Reading the interface of a minibinder and a NIPSNAP domain protein

The starting design is a helical minibinder of 92 residues, and its target is a NIPSNAP domain-containing protein from Pseudomonadota.

Target sequence: MIVEERIYDLRPNGAREFAQHFEREGIAIQRPVLGRLIGYFYTDIGPLNQVVHLWGYEDLEDRARRRAILLAMPEWQEYVRKNIQPLLVRMQNKILLPMSFSPPLPPLWQPEDEHARR

Starting binder sequence: SRLARLAVKLVKSGGLSAATFEALLKYFSGEPLEKPGGDPDAVREIVIDLLAFRFAPLFGSTAEAKEFLKEELAKNPPEDLIKAFREELRRS

This is the structural model for those sequences.
Amino acid sequence: MIVEERIYDLRPNGAREFAQHFEREGIAIQRPVLGRLIGYFYTDIGPLNQVVHLWGYEDLEDRARRRAILLAMPEWQEYVRKNIQPLLVRMQNKILLPMSFSPPLPPLWQPEDEHARR
Amino acid sequence: SRLARLAVKLVKSGGLSAATFEALLKYFSGEPLEKPGGDPDAVREIVIDLLAFRFAPLFGSTAEAKEFLKEELAKNPPEDLIKAFREELRRS
């Protein structure tokens, strides 16, 4: 198992707009494809206008397959063009390895898991 | 085919875009991705899951949708399914 941390620097006041678009539309496209959302956060204190999101994968090949499918999906391409690109200043990422005492990564997302949101 | 008709129903309800449905069928048939992740069977399994997630509201569960999709994709070449889908979409 590996973890990818993705860090987006956004335009001023862009984090809230980014979150609104993602909650309304983006998560329904991205999460089923990538499979293991660990968490999605924005800064309250520190570097303002920053979004941080973490994803689990089995390995780098699993990440490559899932990201290739995501980036090739017309719905995702349109979402990115419309709702991400106008807000985005800079992207960074890291590939992390869990230490043995880290909590287990979430299972692959399933539609039935949406009952837990209620 | 039944898969093509259900796909049109999803497109009309906003549960799937026509371009995304066709792209997923092309990836299932082995069309190259920009950065392929190696194992074609692993790609096909992810694609089946993604379709099953979208079709699940038309069935009792994701598992039922997945079994339907496996049967339809085994019986029908993806190329023929795309043609049937386009024809059905045009008529509706």
């Amino acid at each position: 198992m590996i973890v990818e941390e993705r860090i987006y620097d956004l335009r001023p006041n862009g984090a809230r707009e980014f979150a609104q678009h993602f909650e309304r539309e983006g998560i329904a496209i991205q999460r089923p494809v990538l499979g293991r959302l660990i968490g999605y956060f924005y800064t309250d204190i520190g570097p303002l206008n920053q979004v941080v999101h973490l994803w689990g994968y089995e390995d780098l090949e699993d990440r490559a397959r899932r990201r290739a499918i995501l980036l090739a999906m017309p719905e995702w391409q349109e979402y990115v063009r419309k709702n991400i690109q106008p807000l985005l200043v800079r992207m960074q990422n890291k590939i992390l390895l869990p230490m043995s005492f880290s909590p287990p990564l979430p299972p692959l997302w399933q539609p039935e898991d949406e009952h837990a949101r209620r | 085919s039944r898969l093509a008709r259900l796909a049109v129903k999803l497109v009309k309800s906003g549960g799937l875009s026509a371009a995304t449905f066709e792209a997923l069928l092309k990836y299932f048939s082995g069309e190259p991705l920009e950065k392929p992740g190696g194992d074609p069977d692993a790609v096909r399994e992810i694609v089946i899951d993604l379709l099953a997630f979208r079709f699940a509201p038309l069935f009792g569960s994701t598992a039922e949708a997945k079994e339907f999709l496996k049967e339809e994709l085994a019986k029908n070449p993806p190329e023929d399914l795309i043609k049937a889908f386009r024809e059905e979409l045009r008529r509706s």

The binder's helix 2 and the loop before it lie along the target's A72, P74 and E75. Helix 3 runs across the target's R65, R66 and I69, then reaches P32, V33, W109 and P111, while its R54 forms a salt bridge with the target's E75. In helix 4, the binder's T62 hydrogen bonds to the target's E112.

Nothing here has been measured, and every structure and effect on binding comes from a model. Each candidate makes one or more mutations in the running best, which begins as the starting design.

Problem: Is G to K at position 15 likely to harm binding?

Solution: No, it is predicted to help. Neither residue makes steady contact with the target from this loop position, although the binder's L33 gains a contact with the target's I69. Replacing glycine may restrain the loop, but the contacts offer no clear explanation. K15 joins the running best.

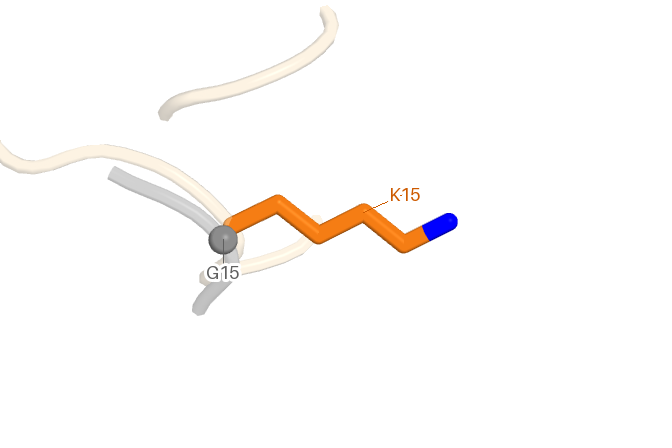
G to K at position 15, with no target residue near enough to draw; close-ups show the old side chain in gray, the new in orange and target residues in blue. In every panel, a dashed line is a polar contact in that particular model; the text goes by what most predictions agree on, which may be fewer bonds.

Problem: What happens to binding with L to M at position 16, V to A at 43, L to V at 50 and R to Y at 54?

Solution: Predicted binding is impaired, and the set is dropped. M16, like the leucine, only grazes the target's E75. In helix 3, the smaller A43 largely withdraws from the target's R65, and V50 keeps the target's V33 but loses P32. Y54 meets the target's M73 and exchanges the salt bridge with E75 for a hydrogen bond. Thinner packing and the lost charge pair are both plausible costs, but they cannot be separated here.

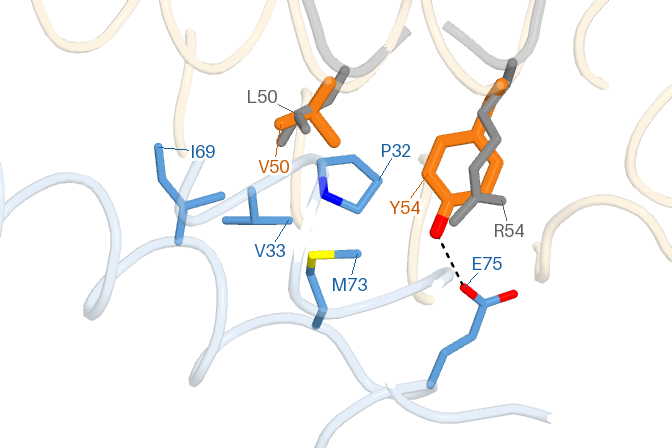
L to V at position 50 and R to Y at 54, with the target's P32, V33, I69, M73 and E75.

Problem: Does a candidate with T to D at position 20, K to L at 35, G to E at 38 and E to S at 79 outperform the running best?

Solution: No, it underperforms in the prediction and is set aside. In helix 2, T20 rests against the target's E75. D20 touches the target's M73 and hydrogen bonds to the E75 backbone, but brings its negative charge close to that glutamate. L35 and E38 pick up the target's A64 and R65 respectively, and position 79 stays out of contact. Repulsion is a reasonable suspect, though it is one change among four.

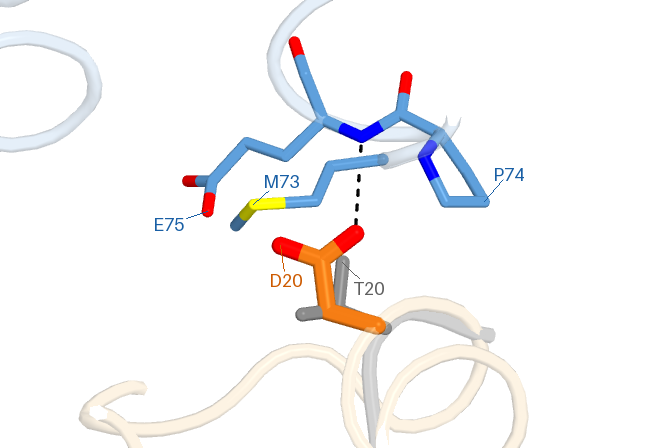
T to D at position 20, with the target's M73, P74 and E75.

Problem: How would binding shift with A to V at position 19, D to N at 39, A to S at 42 and T to V at 62?

Solution: It would likely weaken sharply, so none is kept. Beforehand, A19 sits against the target's P74, A42 and more lightly D39 meet its R65, and T62 skims its Q110, P111 and E112. Afterwards the model cannot place the binder reliably, leaving no new contacts to read and no single mutation to blame.

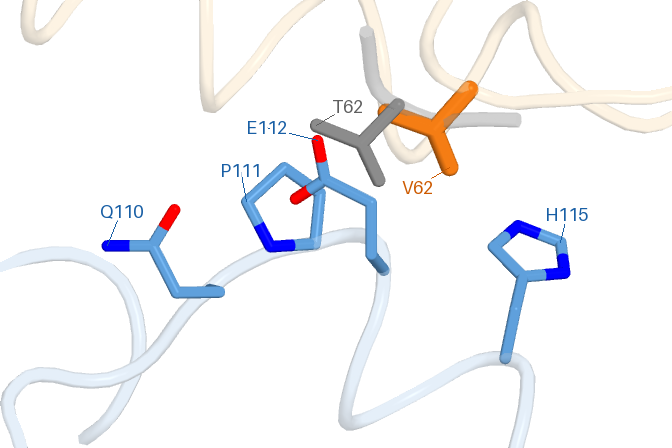
T to V at position 62, with the target's Q110, P111, E112 and H115.

Problem: Is F to S at position 53 worth making?

Solution: Probably not, as binding is predicted to fall. From helix 3, the phenylalanine spans the target's P32, W109 and P111, whereas serine reaches only P111. A polar hydroxyl seems a poor match for this patch of nonpolar rings. F53 stays.

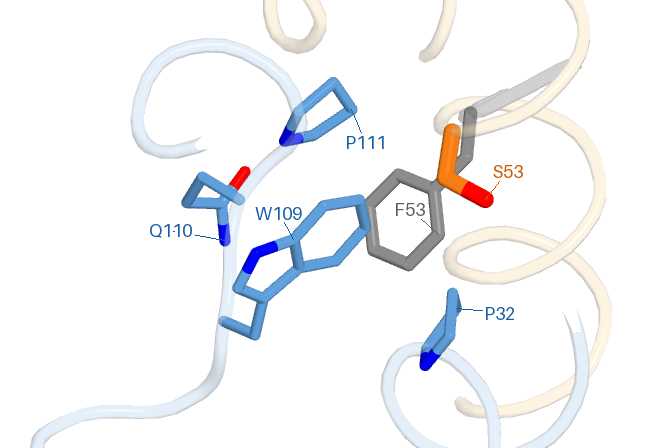
F to S at position 53, with the target's P32, W109, Q110 and P111.

Problem: Could L to K at position 16 give the binder a tighter hold?

Solution: No, the predicted hold stays similar. A lysine might pair with the target's E75, but from this loop position it just brushes that residue, as leucine does, and forms no salt bridge. The running best keeps L16.

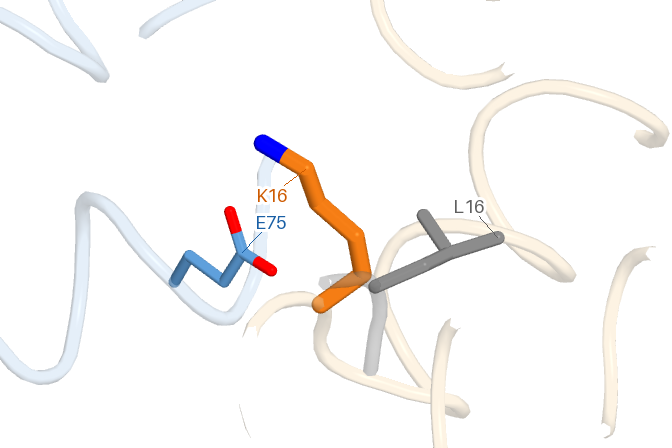
L to K at position 16, with the target's E75.

Problem: Is F to K at position 53 likely to be harmful?

Solution: Yes, the model expects weaker binding. Lysine retains the target's W109 and forms a salt bridge with its E114, but gives up P32 and P111. The new charge pair apparently fails to make up for disturbing the nonpolar patch, and the mutation is dropped.

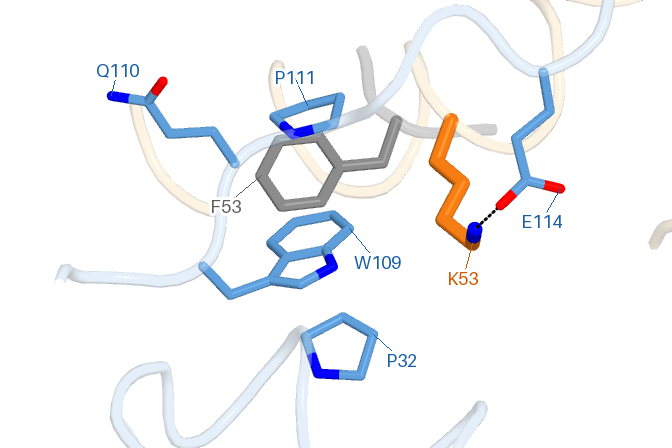
F to K at position 53, with the target's P32, W109, Q110, P111 and E114.

Problem: What do L to P at position 16, S to T at 17, F to N at 53 and P to R at 57 do to binding?

Solution: Together they lower predicted binding and are discarded. Positions 16 and 17 meet the target's E75 much as before, and position 57 remains out of contact. N53 keeps only the target's P111, losing P32 and W109. This resembles the other polar replacements at 53, although the three accompanying mutations may contribute.

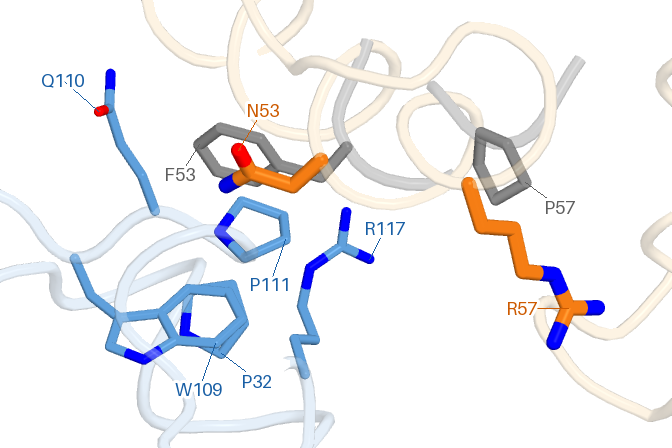
F to N at position 53 and P to R at 57, with the target's P32, W109, Q110, P111 and R117.

Problem: Does L to I at position 33 outperform the running best?

Solution: No, predicted performance is on par. In the loop after helix 2, leucine contacts the target's A68 and I69, and isoleucine contacts I69 alone. Either nonpolar shape appears to serve, and L33 remains.

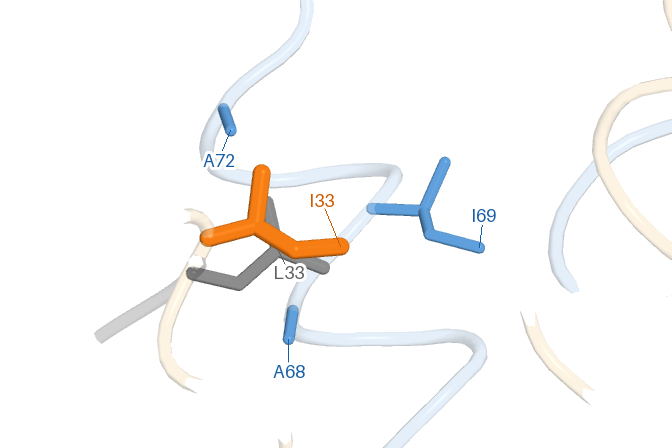
L to I at position 33, with the target's A68, I69 and A72.

Problem: How would binding shift if the binder took on T to E at position 62?

Solution: It would probably weaken greatly. In the running best, T62 lies lightly against the target's Q110, P111 and E112, and with glutamate no dependable arrangement of the complex emerges. Repulsion from the target's E112 is possible. The earlier candidate containing V62 also lost its placement, so threonine's small size and hydroxyl may matter too. T62 is retained.

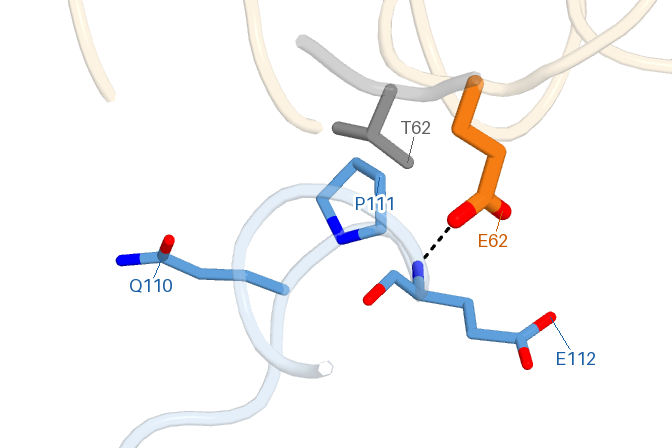
T to E at position 62, with the target's Q110, P111 and E112.

Problem: Is Y to N at position 27 worth making?

Solution: Not for binding, where little change is expected. From helix 2, tyrosine lies against the target's I69 and A72 and hydrogen bonds to the A72 backbone, while asparagine makes no lasting contact. Those interactions seem dispensable, a reminder that a visible contact need not contribute much. The running best is unchanged.

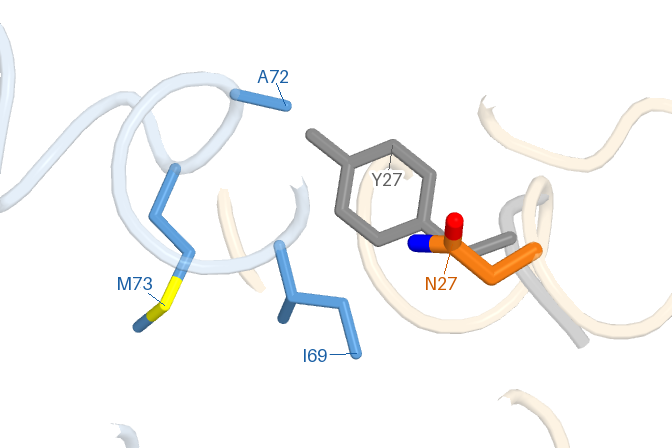
Y to N at position 27, with the target's I69, A72 and M73.

Problem: Could T to E at position 20 tighten the binder's hold?

Solution: No, the predicted hold is much looser. Where threonine touches the target's E75, glutamate reaches M73, P74 and E75 and hydrogen bonds to the E75 backbone. Like aspartate, however, it sets one negative charge beside another. With this mutation made alone, repulsion is the likeliest reason that the added contact does not pay. T20 stays.

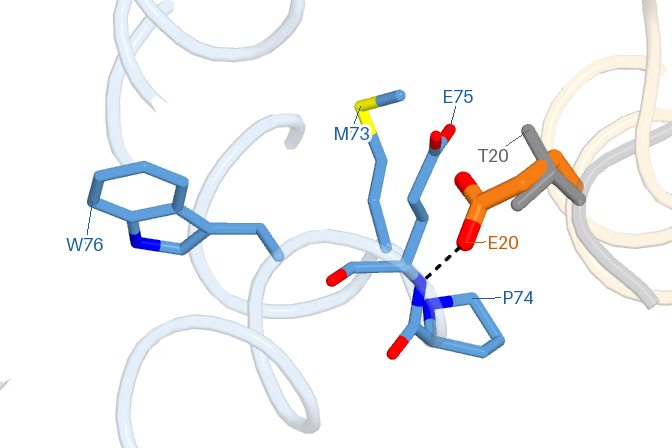
T to E at position 20, with the target's M73, P74, E75 and W76.

Problem: Is S to N at position 17 likely to harm binding?

Solution: No, it is likely beneficial. Both loop residues rest against the target's E75, but other contacts shift. The binder's T20 moves its packing from the target's E75 to M73, I46 gains the target's R65, and L33 loses the target's I69. The small, neutral amide may help the binder settle differently. N17 is carried forward.

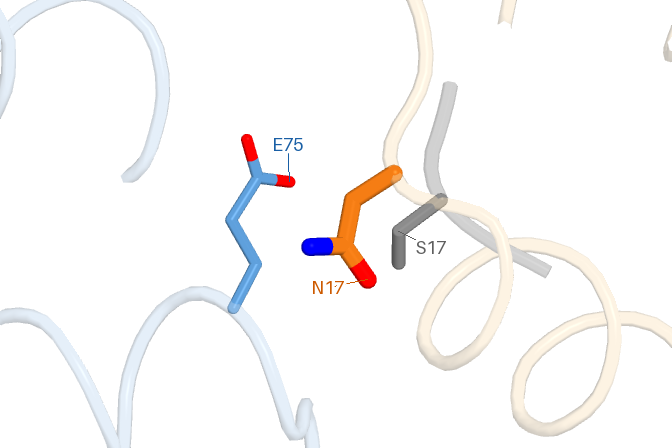
S to N at position 17, with the target's E75.

Problem: What does N to F at position 17 do to binding?

Solution: It impairs binding in the model. Phenylalanine still meets the target's E75, but the binder's T20 loses its contact with the target's M73. A bulky nonpolar ring is probably a poorer neighbor for a carboxylate than an amide is. The running best keeps N17.

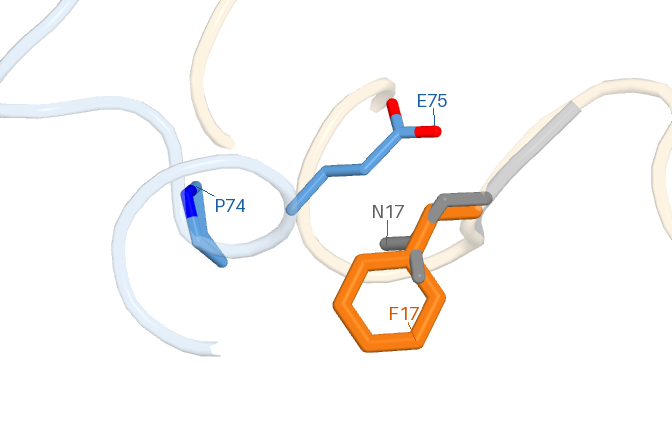
N to F at position 17, with the target's P74 and E75.

Problem: Does a candidate with F to M at position 28, G to E at 38, L to T at 50 and F to A at 53 outperform the running best?

Solution: Yes, it is predicted to, and all four are kept. Positions 28 and 38 make no steady target contact before or after. T50 only skims the target's P32, V33 and M73, where leucine pressed against the first two. A53 gives up the target's W109 and P111 but, unlike the polar replacements, keeps P32. Meanwhile the binder's L24 gains the target's M73, and Y27 gains its A68 and I69. Less bulk on helix 3 may let helix 2 sit closer, though no one mutation can be credited.

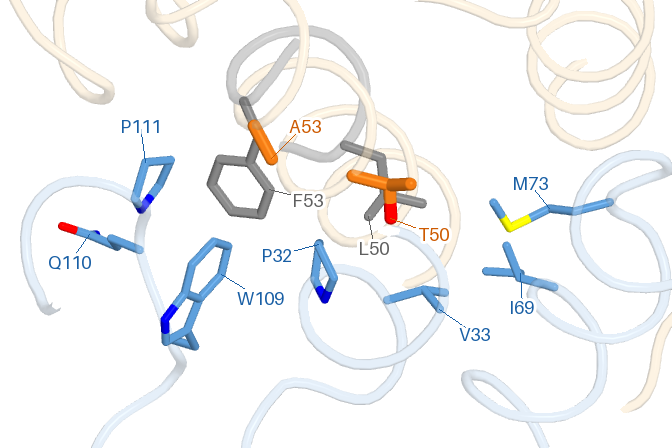
F to A at position 53 and L to T at 50, with the target's P32, V33, I69, M73, W109, Q110 and P111.

Problem: How would binding shift with A to Y at position 23?

Solution: It would likely weaken by a wide margin. Alanine in helix 2 fits against the target's P74. Tyrosine spreads over the target's A72, M73 and P74, while the binder's Y27 loses the target's A68 and A72. The large ring probably crowds a close fit and shifts the helix, so A23 stays.

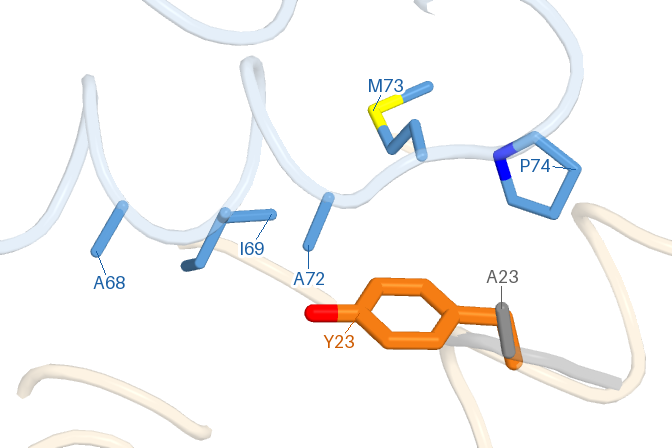
A to Y at position 23, with the target's A68, I69, A72, M73 and P74.

The best design overall carries K15, N17, M28, E38, T50 and A53. It is predicted to bind far better than the starting design, with a confidently modelled interface.

Final binder sequence: SRLARLAVKLVKSGKLNAATFEALLKYMSGEPLEKPGEDPDAVREIVIDTLAARFAPLFGSTAEAKEFLKEELAKNPPEDLIKAFREELRRS

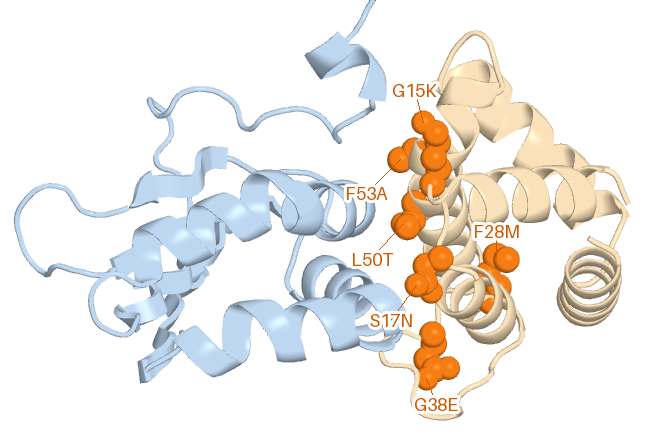
The final complex, with the target in pale blue, the binder in pale orange and side chains that differ from the start as orange spheres.

The predictions favor a binder that fits closely along the target's M73, P74 and E75. That means a small side chain at binder position 23, a neutral one such as threonine at 20, and asparagine over serine or phenylalanine at 17. The binder's A19 and L24 add nonpolar contact, and R54 supplies a positive partner for the target's E75. Its A42, V43 and I46 cover the target's R65, with I46 also reaching R66 and I69, although these positions and R54 are never varied alone.

Facing the target's P32, the predictions favor a nonpolar residue at binder position 53, and alanine suffices in the final combination. Threonine is favored at 62, where it hydrogen bonds to the target's E112. Binder positions 16, 27 and 33 appear more tolerant. The changes to avoid are acidic side chains at 20 or 62, a bulky ring at 17 or 23, and polar or charged residues at 53.